The target was mitochondrial GTPase 1 from Oomycota.

Target sequence: MAAPIASAAAAKGFRTVFKTTSNINWFPGHMNSARNAMKAQLNSVDVIIEVRDARIPWSSANPLLDGIGNHKPRLVVLNKSDLANSNMRERVEYRFHEQDMDCMFTSVIKGKHIRNILQWCTEHGKSQFQSTAGTVVMICGIPNVGKSSMINAFRGISTSLKLSKGKKKAVVGPTPGVTLRTDIIKVNETPAIYVMDTPGVMLPNIPTPDIGLKLALTGAIKDDIVGVELIADYMLFSLNQMKAPMYVKALGLNEPTDDIEHLMQLVVKQSGGVGKPEERQRTLAAQFLLKEFRRGAFGQFTLDPIV

Starting minibinder sequence: MTIFEALSEAGFDREEAKEILREFFKEVYEENGAPDKDPDDVDFDEMLAVDQDEFEEFFVAFLVFFKRLMYERNQ

Folding the sequences together gives this model.
């Protein structure tokens, strides 16, 4: 029941609905070529790792996977779990389980659960050829959910792991003069695990402005497409729906506010806007607020509704 | 492990494994802009002996092709 939740917004008469009149062109252009390229690659892999943002487990889904690769085992990796509300973790896992979807929370930057993900891959690959030759893994996701960081974590970019998980130096193949076109990275020696880098840009699905704002707030959409001030206002709205909005203490304020203009004025010094024109002060303040939010300075959140 | 060992464990005899390699090289030649090059000029006995640890890039390229081929045959 959403109405009985005692939030700061409810207690202070703040907004409980976010309204925008902006006409935002979320993604000019759409590319079916990325879907076709992914479909071709899916035929060659044993398992799929779909990376999502743990703060928006459903809003950060990749719609390019709808209706393709359904016969391949798929693990949804909910990355950036250190920024998500840990009290919601079990409810999120239950919802994925109800949908017959495997999921795993991780913080790739903090090095958590990387080995568990690789273990899942070897356990769920089902080819006779795989059991002796190795597992081929596809990693996919929308922008900025940590796909590249995950690939790097699998490679063991730390110097202690690089040699055991590094790709062997290419030797001239047994057929000189032939080019082999594989974008594959070895990430585990025994058993052999190979990661296929996905082609193209995987655009998010944005059926509503609310989903688009969640994606923008968490950084999956470029700030200039939406506008940093609008994103910062949505951030403020979202934080005020919580019982104890942590930005108050984090920014050294005495009380919460529902007025983004006021909040931006309060952080002019911290954002480096002193002595700048008012328009520049607003931009710097909004950018500062979003940076602090995205690094977790204002707390941990799950922005998608959990039913 | 060798290509033949991997294909043998997948249930293919030597003649079947050579046929799969023929299909692999046909695709490789097309991708290299040489679609008229004859895959039968390849020494398949030599290719079947390719070891994963010695020629890993080649082995993995074949592995990816083989997994795709098996998936497509099951459609």
């Amino acid at each position: 029941m959403a109405a009985p939740i005692a939030s700061a917004a409810a207690a202070k008469g703040f907004r409980t609905v976010f309204k925008t009149t902006s006409n935002i062109n979320w993604f000019p252009g759409h590319m079916n070529s990325a879907r076709n390229a992914m479909k071709a690659q899916l035929n060659s892999v044993d398992v799929i790792i779909e990376v999502r943002d743990a703060r928006i487990p459903w809003s950060s889904a990749n719609p390019l996977l709808d209706g393709i690769g359904n016969h391949k085992p798929r693990l949804v990796v909910l990355n950036k779990s250190d920024l998500a509300n840990s009290n919601m973790r079990e409810r999120v896992e239950y919802r994925f389980h109800e949908q017959d979807m495997d999921c795993m929370f991780t913080s790739v930057i903090k090095g958590k659960h990387i080995r568990n993900i690789l273990q899942w891959c070897t356990e769920h690959g089902k080819s006779q050829f795989q059991s002796t030759a190795g597992t081929v893994v596809m990693i996919c996701g929308i922008p900025n959910v940590g796909k590249s960081s995950m690939i790097n974590a699998f490679r063991g970019i730390s110097t202690s792991l690089k040699l055991s998980k590094g790709k062997k130096k290419a030797v001239v193949g047994p057929t000189p003069g032939v080019t082999l076109r594989t974008d594959i990275i070895k990430v585990n020696e025994t058993p052999a695990i190979y990661v296929m880098d996905t082609p193209g840009v995987m655009l998010p699905n944005i059926p509503t402005p609310d989903i688009g704002l969640k994606l923008a707030l968490t950084g999956a959409i470029k700030d200039d497409i939406v506008g940093v001030e609008l994103i910062a206002d949505y951030m403020l709205f979202s934080l005020n729906q919580m019982k104890a909005p942590m930005y108050v203490k984090a920014l050294g304020l005495n009380e919460p506010t529902d007025d983004i203009e006021h909040l931006m004025q309060l952080v002019v010094k911290q954002s480096g806007g002193v002595g700048k024109p008012e328009e520049r002060q607003r931009t710097l303040a909004a950018q500062f607020l979003l940076k602090e939010f995205r690094r977790g300075a204002f707390g941990q959140f799950t922005l998608d509704p959990i039913v | 492990m060798t290509i033949f060992e991997a294909l043998s464990e997948a249930g293919f005899d030597r003649e079947e494994a050579k046929e799969i390699l023929r299909e692999f090289f046909k695709e490789v030649y097309e991708e290299n802009g040489a679609p008229d090059k004859d895959p039968d000029d390849v020494d398949f006995d030599e290719m079947l002996a390719v070891d994963q640890d010695e020629f890993e890039e080649f082995f993995v390229a074949f592995l990816v092709f083989f997994k795709r081929l098996m998936y497509e045959r099951n459609q």

All structures and changes in binding described here were computed rather than measured.

## Candidate 1

The binder bearing A6L, E56R and K67L was predicted to fall far short of the starting design and was discarded. It could not be placed reliably on the target. Binder Ala6 had made little contact, but on helix 4, Glu56 and Lys67 had formed salt bridges with target Lys186 and Asp46, respectively. Reversing one charge and removing the other plausibly disrupted both pairs.

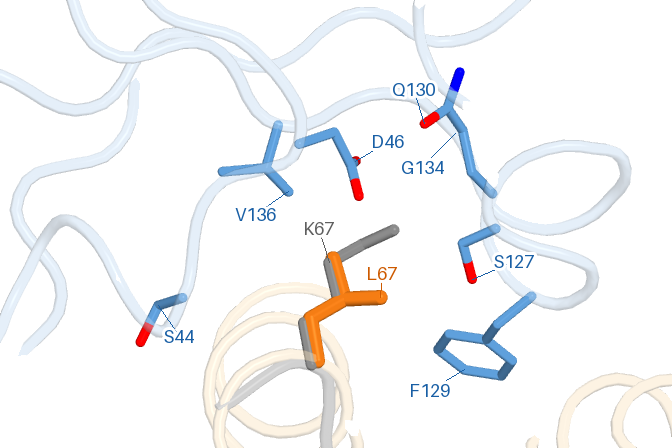
K67L laid onto the earlier pose, with the old side chain gray, the new one orange and target residues, including Ser44, Asp46 and Val136, blue. These views use one predicted model apiece and draw its polar contacts as dashes; the discussion ignores those that don't recur across predictions.

## Candidate 2

Carrying L7D, V28A and R68Y, the binder formed a far weaker predicted interaction than the starting design, which was retained. No dependable binding position emerged. Binder Val28 had rested against target Leu180, and Arg68 against target Asn43 and Ser44. Binder Leu7 had no consistent target contact, but a charge at this hydrophobic position in helix 1 may have disturbed the fold.

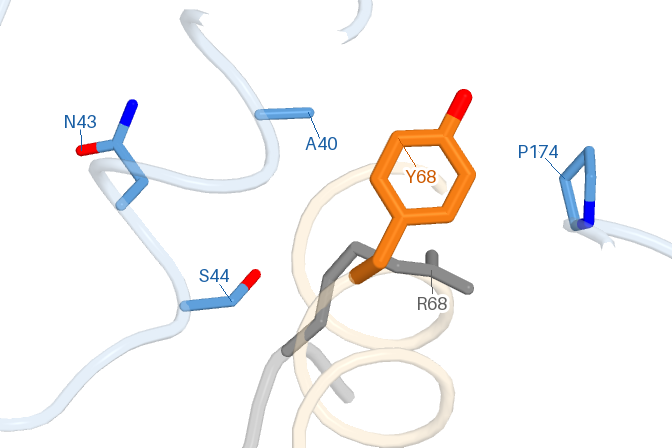
R68Y with target Ala40, Asn43, Ser44 and Pro174.

## Candidate 3

With E9K, A10L and F59L, predicted binding went down sharply from that of the starting design, and the mutations were dropped. Binder Glu9 had hydrogen-bonded to target Thr132, Phe59 had lain against target Ala133, and Ala10 had no regular partner. Disturbing the contacts with this target loop may have mattered, but the candidate's placement was too uncertain to tell.

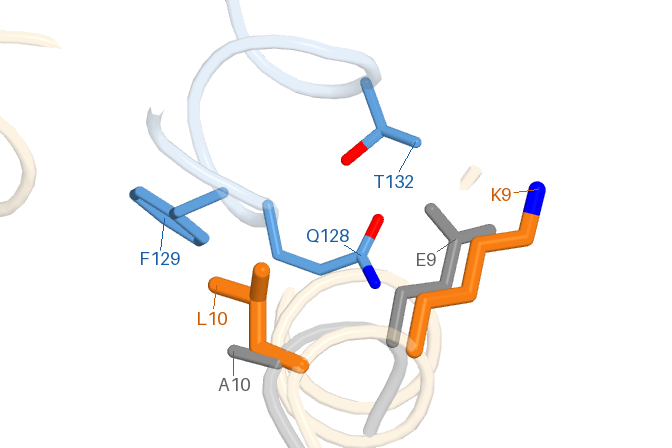
E9K and A10L laid onto the earlier pose, with target Gln128, Phe129 and Thr132.

## Candidate 4

Introducing A34L, M47Y and F55N strengthened predicted binding over the starting design, making this the best design so far. In binder helix 3, Met47 had contacted target Pro174 and Thr175, whereas Tyr47, with its added hydroxyl, hydrogen-bonded to the backbone of target Val172. Binder loop residue 55 moved from target Gly173 and Pro174 to Ala170. The new Leu34 only grazed target Val178, which binder Tyr29 and Asn32 also now contacted. Together, the mutations appeared to improve the fit along this target loop.

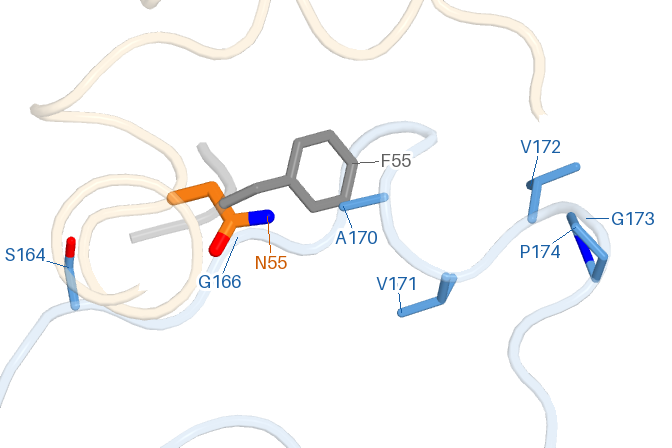
F55N with target residues including Ala170, Val172, Gly173 and Pro174.

## Candidate 5

Bearing K37Q, F59R and R68S, the binder was predicted to bind far less strongly than candidate 4 and was set aside. Its position on the target was unresolved. Binder Lys37 had made no lasting contact, so the helix 4 mutations were the likelier causes. Arg59 put a charge where phenylalanine had met target Ala133, and Ser68 was probably too short to preserve arginine's contacts with target Asn43 and Ser44.

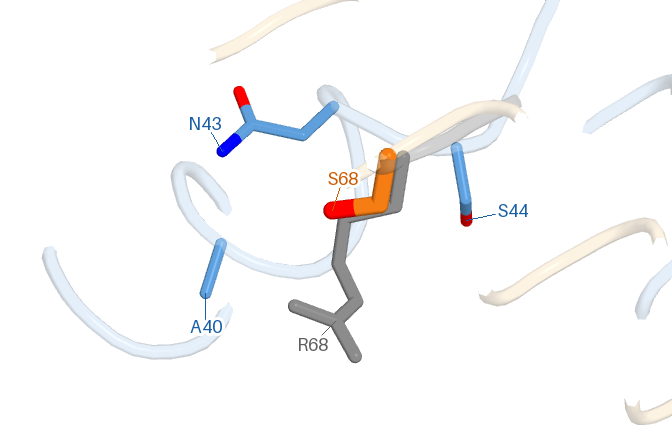
R68S with target Ala40, Asn43 and Ser44.

## Candidate 6

For A10F and Q52R, predicted binding held at about the level of candidate 4, which remained the best design so far. Binder Ala10 had only brushed target Gln130, while the larger Phe10 reached target Phe129 and Ser131. Binder Arg52 kept glutamine's hydrogen bond to the target Ala133 backbone but exchanged the bond to Tyr194 for one to the Thr132 backbone. The added contacts brought no evident net benefit.

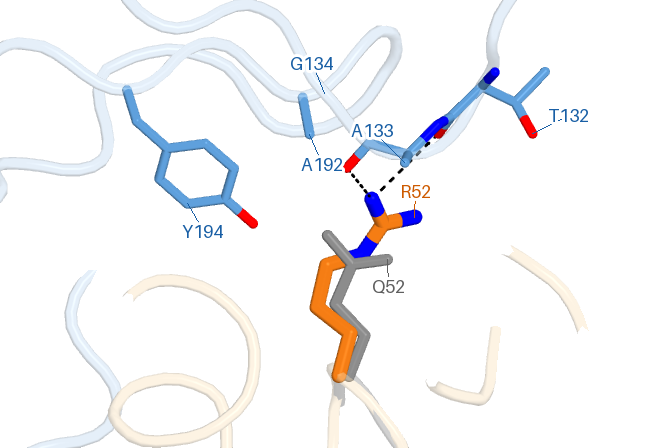
Q52R with target residues including Thr132, Ala133 and Tyr194.

## Candidate 7

The binder bearing E9M, F58L and F66Y underperformed candidate 4 in the prediction and was not kept. Binder Met9 and Leu58 preserved the contacts with target Thr132 and Leu180, respectively, but Tyr66 lost the contact that phenylalanine had made with target Gln130. That loss, or thinner coverage of target Leu180 by the smaller Leu58, may have contributed.

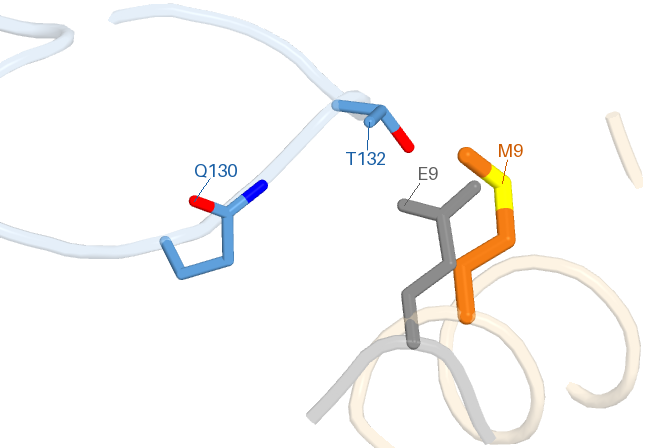
E9M with target Gln130 and Thr132.

## Candidate 8

Carrying A6L and A61S, the binder formed a stronger modelled interaction than candidate 4 and became the best design so far. Binder residue 6 lost its backbone hydrogen bond to target Gln130 and only skimmed Phe129 and Ala133, while Ser61, like alanine, sat against target Leu180. These contacts did not explain the gain. It may have been indirect, since new hydrogen bonds joined binder Tyr47 to the target Gly173 backbone and binder Glu72 to target Asn43.

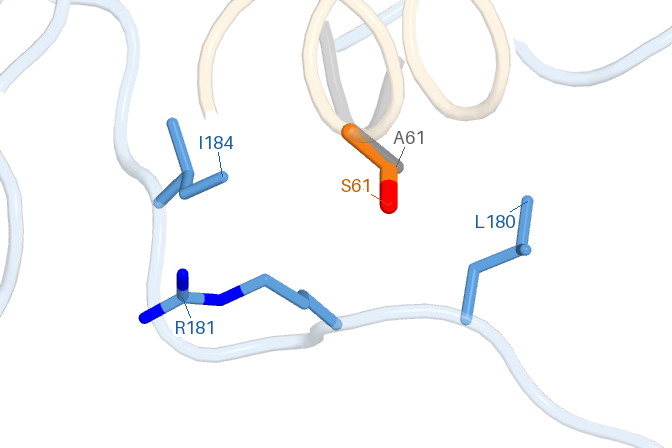
A61S with target Leu180, Arg181 and Ile184.

## Candidate 9

With Q52R, N55T and E57L, predicted binding went up relative to candidate 8, and all three were carried forward. Early in binder helix 4, Glu57 had scarcely reached target Leu180. Leu57 instead nestled among target Leu161, Leu163, Ala170 and Leu180, and the backbones of binder residues 56 and 57 hydrogen-bonded to that of target Lys162.

In the preceding binder loop, Thr55 met target Ser164, and Arg52 lay against target Ala133, keeping the backbone hydrogen bond there but losing the bond to Tyr194. Replacing a carboxylate with leucine beside a hydrophobic patch was the most plausible source of the gain, although E57L was not tested alone.

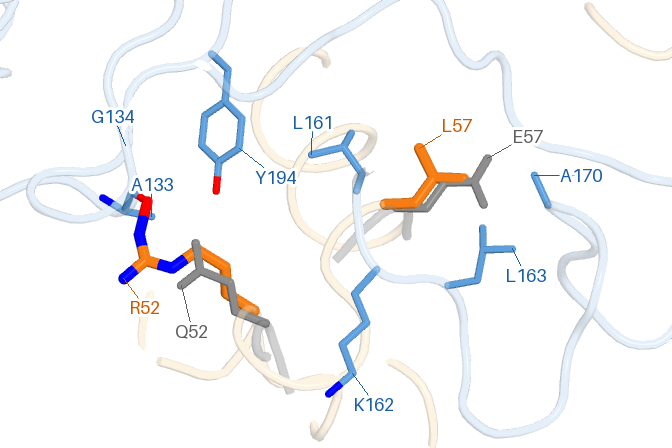
E57L and Q52R with target residues including Ala133, Leu161, Lys162, Leu163 and Ala170.

## Candidate 10

Introducing M1H and E72R greatly weakened predicted binding relative to candidate 9, and neither was retained. At the binder's N terminus, His1 hydrogen-bonded to target Thr132 in place of methionine's contact with Ala133. Late in helix 4, Arg72 hardly reached target Asn43, to which glutamate had hydrogen-bonded. The charge reversal may have loosened this end of the helix, though the local changes seemed modest for so large a decline.

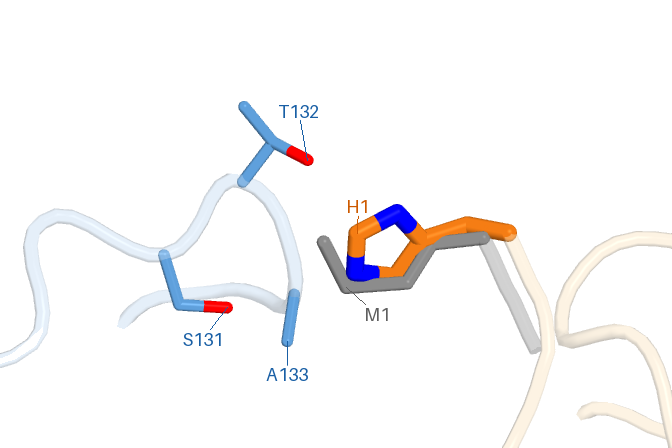
M1H with target Ser131, Thr132 and Ala133.

## Candidate 11

Bearing E31R, L63K and R68A, the binder was expected to bind far less strongly than candidate 9 and was rejected. Arg31 in binder helix 2 brought a positive charge near target Arg181, and Ala68 gave up most of arginine's contact with target Ala40, Asn43 and Ser44. Binder Lys63 traded leucine's contact with target Ala133 for a salt bridge to Asp46 and a hydrogen bond to the Gly134 backbone. The binder also shifted, leaving its Lys67 near target Lys72. Repulsion and lost packing probably outweighed the new bonds.

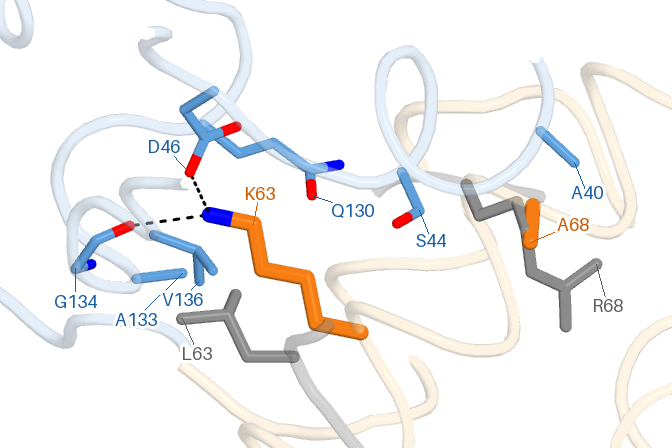
L63K and R68A with target residues including Ala40, Ser44, Asp46 and Gly134.

## Candidate 12

The binder bearing R68Y and Y71L was computed to underperform candidate 9, which stayed the best design so far. Binder Tyr68 kept arginine's contacts with target Ala40, Asn43 and Ser44, whereas Leu71 retained target Asn43 but lost Lys72. Binder Val64 also parted from target Ile184. Either the shorter reach at position 71 or the missing charge at 68 could have impaired the seating of helix 4.

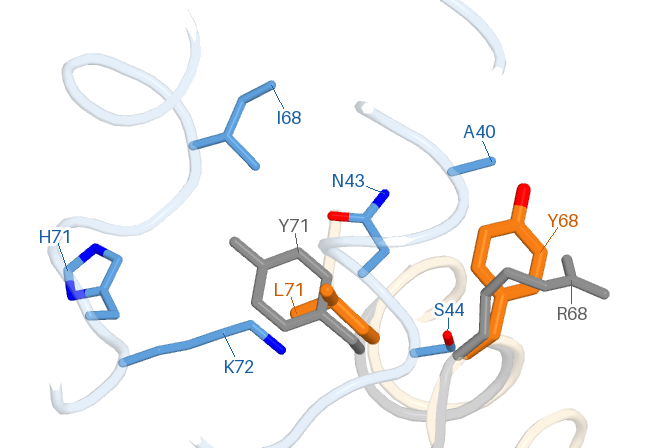
R68Y and Y71L with target residues including Ala40, Asn43, Ser44 and Lys72.

## Candidate 13

Carrying E9Q, D41A and E56A, the binder formed a weaker predicted interaction than candidate 9 and was discarded. Binder Glu56 had formed a salt bridge with target Lys186, hydrogen-bonded to Tyr194 and the Lys162 backbone, and contacted Leu161. Ala56 maintained none of this, and binder loop residue 41 lost its contact with target Pro174. A new hydrogen bond from binder Gln9 to target Thr132 apparently did not compensate.

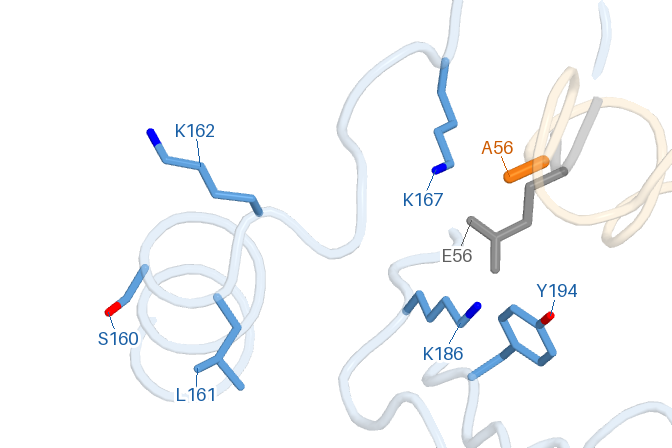
E56A with target residues including Leu161, Lys162, Lys186 and Tyr194.

## Candidate 14

With Y29F, R52Q and M70L, predicted binding went down relative to candidate 9, and the mutations were not adopted. Binder Tyr29 had rested on target Val178, whereas Phe29 only grazed Val172. Binder Gln52 regained its hydrogen bond to target Tyr194 but lost packing against Ala133, and Leu70 preserved methionine's contact with target Phe129. Contacts with target Pro174 and Leu180 were lost elsewhere, suggesting a looser fit along that loop.

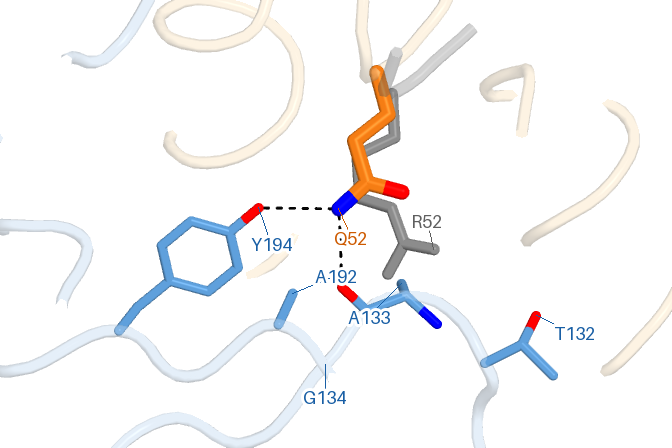
R52Q with target residues including Thr132, Ala133 and Tyr194.

## Final design and target preferences

Candidate 9 was the best design overall, with a confidently modelled interface and far better predicted binding than the starting design. It differed from the start by A6L, A34L, M47Y, Q52R, F55T, E57L and A61S.

Final sequence: MTIFELLSEAGFDREEAKEILREFFKEVYEENGLPDKDPDDVDFDEYLAVDRDETELFFVSFLVFFKRLMYERNQ

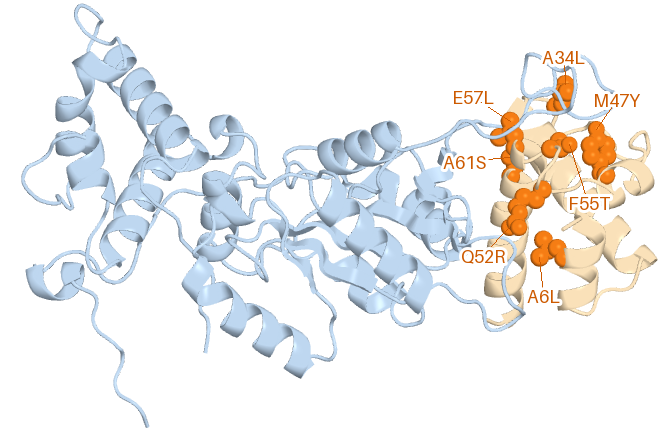
The final complex, with the target pale blue, the binder pale orange and side chains that differ from the start as orange spheres.

Because mutations were always combined, the preferences at individual positions were inferred. Binder helix 4 carried most of the interface. There, the predictions favored leucine at 57 for the target's Leu161, Leu163, Ala170 and Leu180 patch, with nonpolar residues at 58 for target Val172 and Leu180, at 59 and 63 for Ala133, and at 60 and 64 for Ile184. They also favored complementary charges, with binder Glu56 facing target Lys186 and binder Lys67 facing target Asp46, and the long polar side chains of binder Arg68, Tyr71 and Glu72 around target Asn43. Outside this helix, the favored designs placed tyrosines at 29 and 47 along the target loop from Val172 to Val178.

The predictions disfavored candidates that removed or reversed the charges at binder positions 56, 67 or 72, replaced Arg68, introduced a positive charge at 59 or 63, or placed one beside target Arg181. A new hydrogen bond or salt bridge was often insufficient when established packing was lost.